# Side-chain changes in a minibinder for a YadA-like protein

The target was a YadA-like family protein from *Providencia stuartii*.

Target sequence: MEDIYRELEPKMSEIDKNTQQAISHNNLHIYDKIDLADKKYHKKHSENVKKLTVLREDFNKAQSENTAHFSQMEKKISKTTKQAYSGIASVAAMSNIPYAMNTRFSLGAGLGNYRNGNAVAVGAQYQIKENVNLRSSVSWNNSDSAVVGAGVAISW

Starting binder: QHSISFNPTGETNNPELSPLAYEIFALVIAIIESDDLEEIRRLLKRLIEKVDEIIEKLDDDDDNEQIKSGLRIFKEILEEMLEEVEEEIKKQQ

All structures and binding outcomes described here were computed predictions, not experimental observations.

## 1. Positions 4, 8 and 91

The candidate containing valine in place of Ile4, asparagine in place of Pro8 and alanine in place of Lys91 was predicted to bind more tightly than the starting binder and became the current lead. Strand residue 4 gave up packing against target Leu111 and only grazed Gly149; the other positions made no lasting contact. Removing proline may have favored strand pairing, but no change was tested alone.

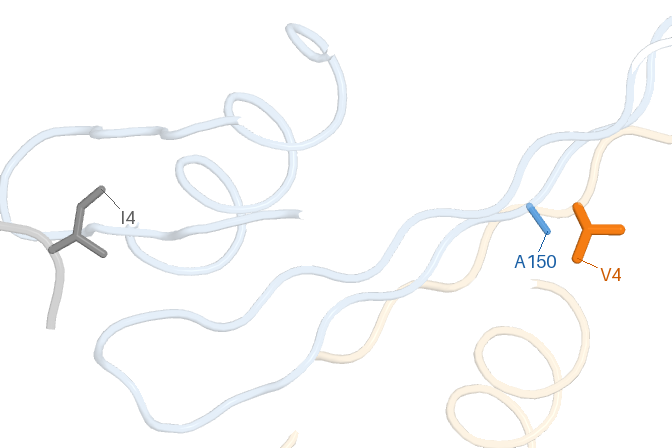
Valine in place of Ile4 near target Ala150, with the old side chain gray, the new one orange and target residues blue. Here and below, any dashes link polar atoms that lie close in one sampled model; some don't hold up in repeat predictions, and the text doesn't count them.

## 2. Position 9

Valine in place of Thr9 improved predicted engagement and was carried forward. Threonine had made no persistent contact, whereas valine brushed target Val147, Val148 and Gly149. Binder Phe6 gained packing against target Val152, and binder Asn13 gained hydrogen bonds to the target backbone. Exchanging a hydroxyl for a methyl probably helped seat the strand on this nonpolar surface.

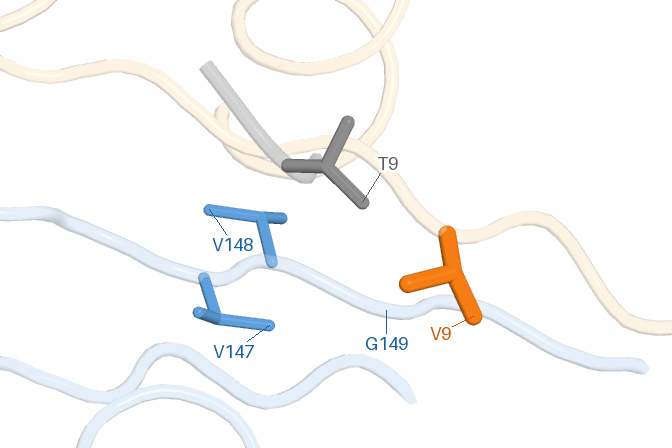
Valine in place of Thr9 beside target Val147, Val148 and Gly149.

## 3. Positions 12, 28 and 74

When leucine in place of Thr12, isoleucine in place of Val28 and tyrosine in place of Phe74 were modeled, the complex was severely destabilized, and the candidate was discarded. No reliable pose emerged. In the current lead, Phe74 on the third helix lay against target Val122, Gly123, Ala124 and Ser136. Burying a hydroxyl there may have been costly, although either accompanying change could have been responsible.

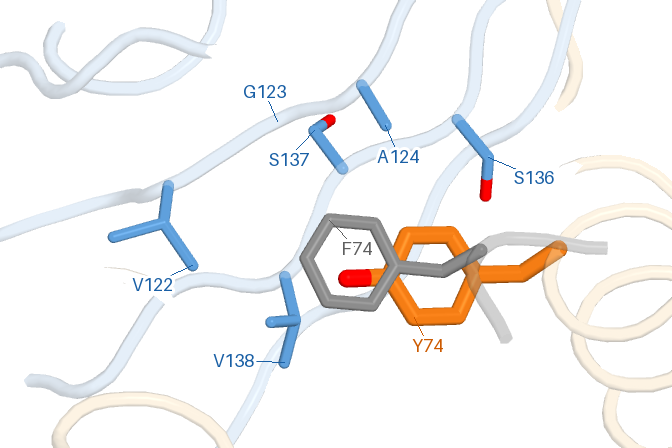
Tyrosine in place of Phe74, with target Val122 to Ala124 and Ser136 to Val138.

## 4. Positions 18 and 78

Next to the current lead, the candidate with valine in place of Ser18 and tyrosine in place of Leu78 was predicted to bind far worse and was dropped. Binder Ser18 had rested on target Trp140, while binder Leu78 had only skimmed target Leu107. Larger side chains may have crowded these helical sites, but no dependable pose was available to show it.

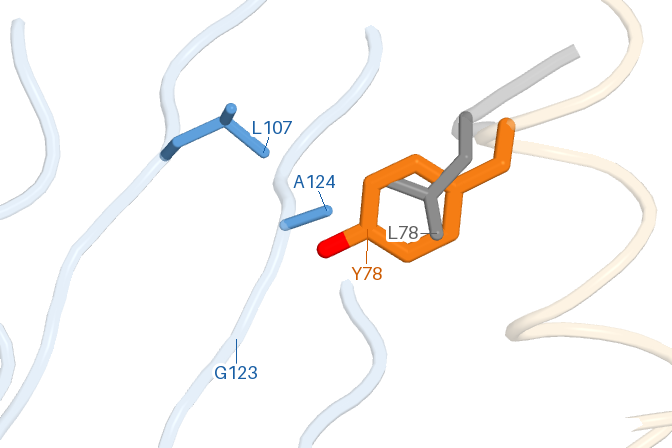
Tyrosine in place of Leu78 near target Leu107, Gly123 and Ala124.

## 5. Positions 1 and 25

Carrying methionine in place of Gln1 and valine in place of Phe25, this candidate underperformed the current lead in predicted binding and was not kept. Phe25, on the first helix, had covered target Ala109, Leu111 and Val120 to Val122; valine reached only Val120. Methionine lost a marginal contact with target Trp156. Reduced nonpolar coverage was a plausible, though unisolated, cause.

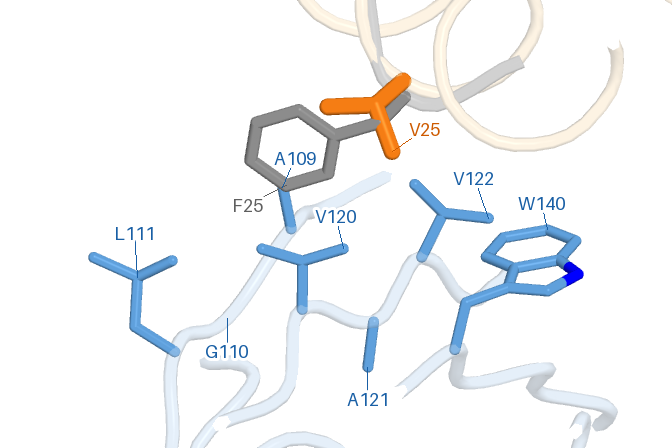
Valine in place of Phe25 opposite target Ala109, Leu111 and Val120 to Val122.

## 6. Positions 6 and 8

The sequence containing tyrosine in place of Phe6 and serine in place of Asn8 bound about as tightly in the model, so the current lead stood. The new residues preserved backbone hydrogen bonds to target Val152 and Ala150, respectively, although packing against Val152 disappeared. Strand pairing seemed to matter more here than side-chain identity.

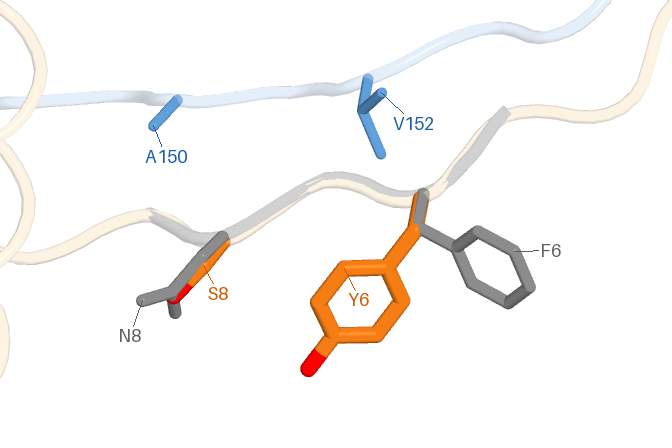
Tyrosine in place of Phe6 and serine in place of Asn8, with target Ala150 and Val152.

## 7. Positions 10 and 70

Alanine in place of Gly10 and asparagine in place of Gly70 improved computed engagement, and both entered the current lead. Alanine preserved strand pairing with target Val148. Asparagine, on the third helix, retained the backbone hydrogen bond to target Ser136, added a bond to the Val148 backbone and packed along Val148 to Ala150. It apparently filled space that glycine had left empty, although alanine may also have helped by stiffening the strand.

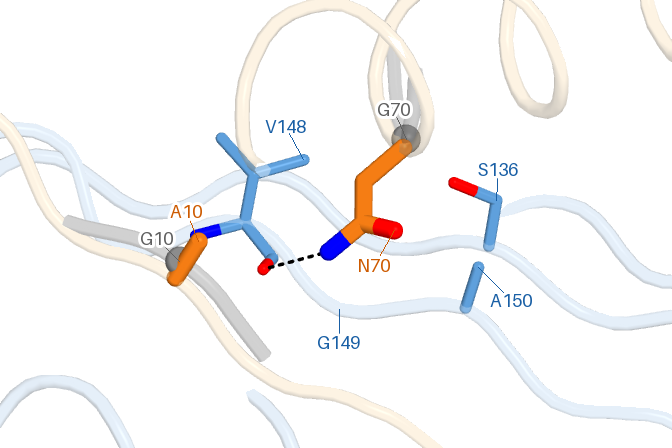
Asparagine in place of Gly70 and alanine in place of Gly10, with target Ser136 and Val148 to Ala150.

## 8. Position 9

Modeling leucine in place of Val9 destabilized the complex, and valine was retained. The longer side chain packed against target Met94 instead of brushing Val147 to Gly149. Hydrophobicity alone was evidently insufficient: valine probably combined the compact, strand-favoring shape of threonine with the nonpolar character of leucine.

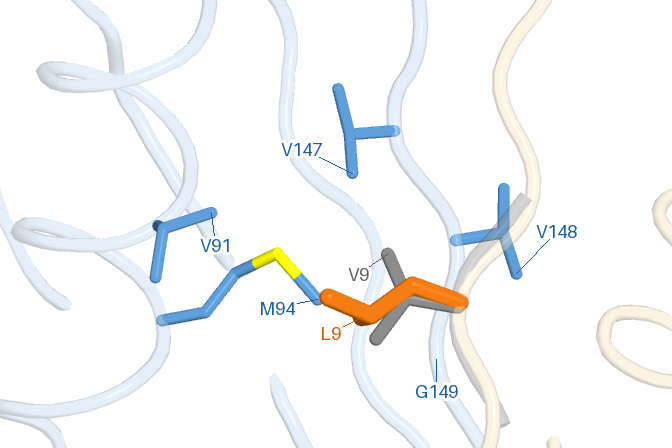
Leucine in place of Val9, with target Val91, Met94 and Val147 to Gly149.

## 9. Positions 11 and 74

Relative to the current lead, the candidate with aspartate in place of Glu11 and histidine in place of Phe74 was predicted to bind much worse and was set aside. It yielded no credible pose. Glu11 had hydrogen-bonded to target Ser145 and packed against Val147, contacts a shorter acid might miss. Histidine, like tyrosine earlier, brought polarity to the largely nonpolar site of Phe74, another possible cause.

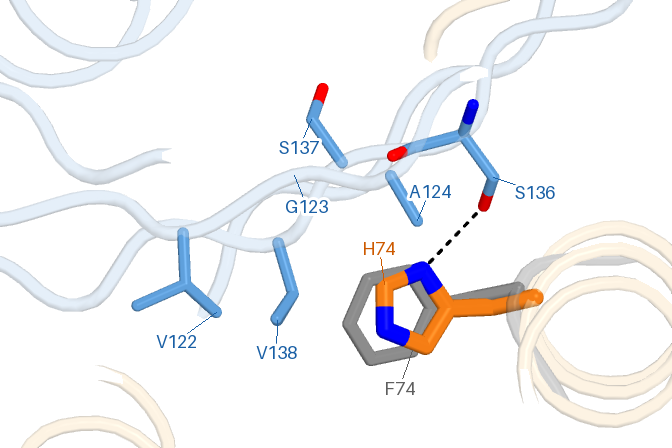
Histidine in place of Phe74, with target Val122 to Ala124 and Ser136 to Val138.

## 10. Positions 24, 25 and 84

With glutamine in place of Ile24, isoleucine in place of Phe25 and aspartate in place of Glu84, the candidate fell far short of the current lead in predicted binding and was abandoned. Glutamine put a polar group beside target Val122 and Val138. Isoleucine held target Val120 and Val122 but lost Ala109 and Ala121, and aspartate lost the salt bridge to target Arg104. Their contributions could not be separated.

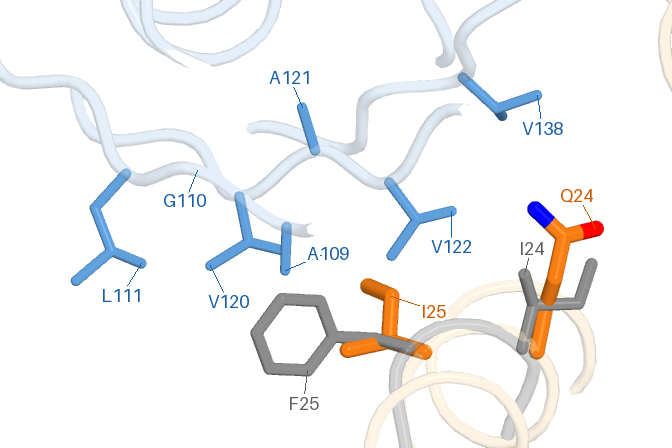
Isoleucine in place of Phe25 and glutamine in place of Ile24, with target Ala109, Val120 to Val122 and Val138.

## 11. Positions 5 and 77

The sequence containing alanine in place of Ser5 and methionine in place of Ile77 was predicted to bind much more loosely and was not pursued. Residue 5 still packed against target Ala153. Methionine kept isoleucine's contacts with target Ala124, Tyr126, Leu134 and Arg135, adding Gln125 and Ser136. However, binder Leu17, Ser18 and Tyr22 lost contact with target Trp140, suggesting that a shift in the helices outweighed the local gain.

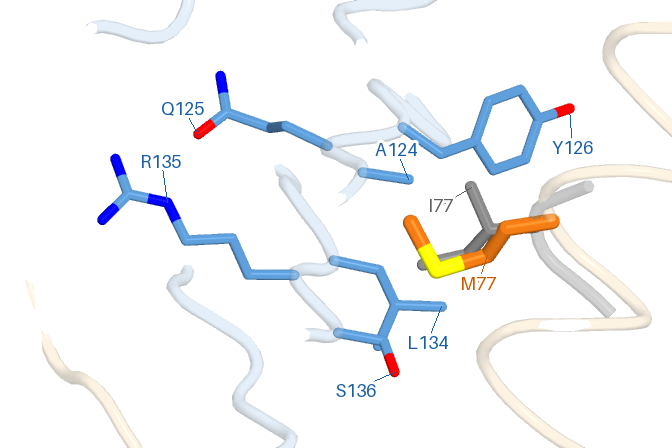
Methionine in place of Ile77, with target Ala124 to Tyr126 and Leu134 to Ser136.

## 12. Positions 12, 25 and 76

Valine in place of Thr12, isoleucine in place of Phe25 and phenylalanine in place of Glu76 improved predicted engagement, and all were adopted. Valine maintained strand pairing with target Ala146. Where glutamate had made no stable contact, Phe76 packed against target Tyr126 and Leu134, a likely but unproven source of the gain. Isoleucine again covered less than Phe25, so its smaller footprint alone seemed unlikely to explain the outcome of candidate 10.

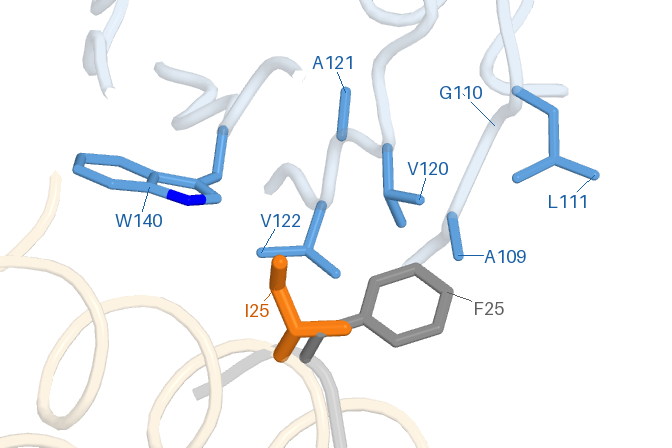
Isoleucine in place of Phe25 opposite target Ala109, Leu111, Val120 to Val122 and Trp140.

## 13. Positions 5, 15 and 84

When threonine in place of Ser5, histidine in place of Pro15 and glutamine in place of Glu84 were modeled, the complex was essentially unaffected, and the current lead remained. Threonine only grazed target Val152 and Ala153, while histidine added a hydrogen bond to target Asp144. Glutamine stayed against target Phe105 but lost the Arg104 salt bridge, which was therefore probably dispensable or compensated.

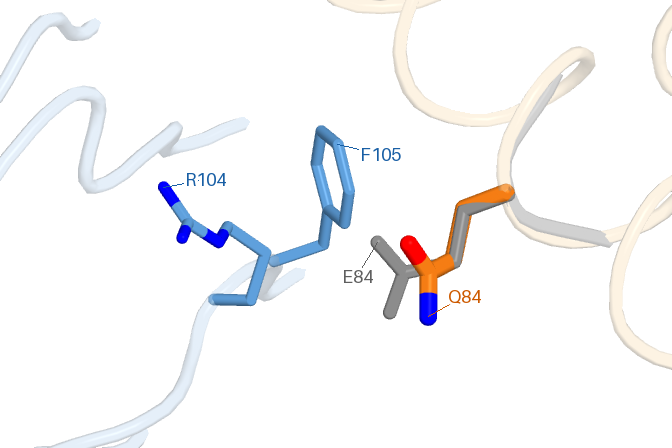
Glutamine in place of Glu84 beside target Arg104 and Phe105.

## 14. Positions 6, 7 and 17

Compared with the current lead, the candidate with methionine in place of Phe6, histidine in place of Asn7 and alanine in place of Leu17 was predicted to bind far worse and was declined. Strand pairing at residue 6 survived, and histidine packed against target Gly151. However, methionine lost packing with target Val152, alanine no longer reached target Trp140, and binder Asn13 lost its hydrogen bonds. Because candidate 6 had tolerated losing the Val152 packing, the other losses seemed likelier causes.

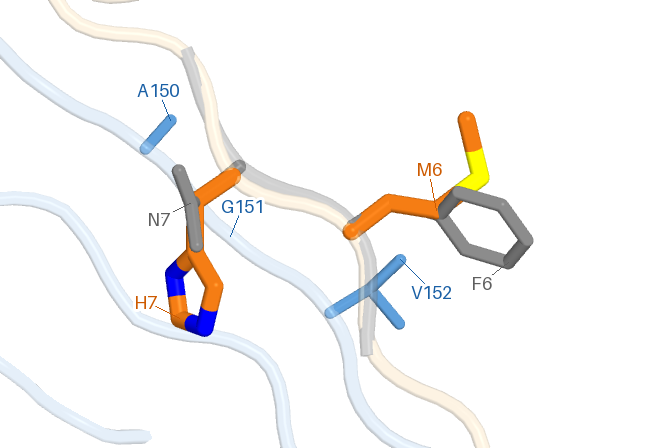
Methionine in place of Phe6 and histidine in place of Asn7, with target Ala150 to Val152.

## 15. Positions 2 and 74

Bearing phenylalanine in place of His2 and arginine in place of Phe74, this candidate greatly underperformed the current lead in predicted binding and was rejected. No trustworthy pose was obtained. His2 had paired with and packed against target Trp156. Arginine may have buried a charge at the Phe74 site, consistent with the earlier polar replacements, though none was tested alone.

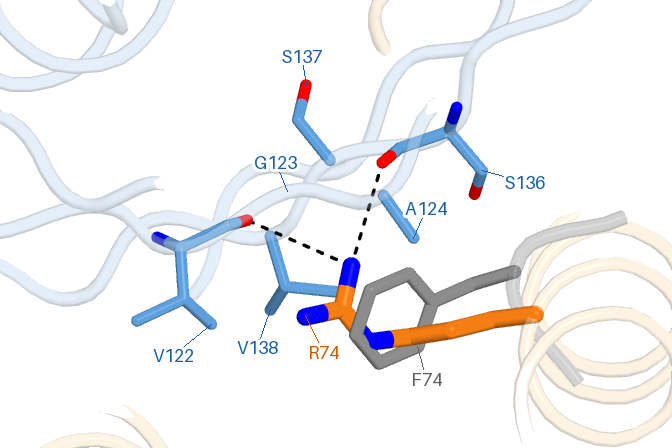
Arginine in place of Phe74, with target Val122 to Ala124 and Ser136 to Val138.

## The resulting design and the target's preferences

Candidate 12 was the best overall, with a confidently modeled interface and far stronger predicted binding than the starting binder. It carried Val4, Asn8, Val9, Ala10, Val12, Ile25, Asn70, Phe76 and Ala91.

Final binder: QHSVSFNNVAEVNNPELSPLAYEIIALVIAIIESDDLEEIRRLLKRLIEKVDEIIEKLDDDDDNEQIKSNLRIFKFILEEMLEEVEEEIKAQQ

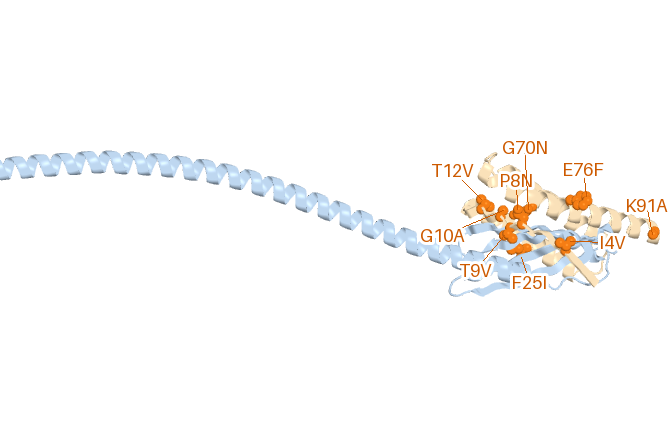
The whole final complex, with the target pale blue, the binder pale orange and side chains that differ from the start as orange spheres.

The predictions favored a binder strand pairing through its even positions, 2 to 14, with target Trp156 back to Asp144, with compact, nonpolar valine at position 9. On the first helix, they favored binder Leu17, Ser18, Ala21 and Tyr22 around target Trp140, and nonpolar residues at 25, 28, 31 and 32 over the target's Leu107, Val120 and Val122 patch. On the third, they favored asparagine at 70 to bond with the target backbone, phenylalanine at 74, and hydrophobic Phe76 and Ile77 against target Tyr126 and Leu134.

They disfavored leucine at binder position 9. Less certainly, since these changes came in groups, they argued against polar or charged residues at 24 and 74, added bulk at 18 and 78, methionine at 77, and shortening Leu17 away from target Trp140.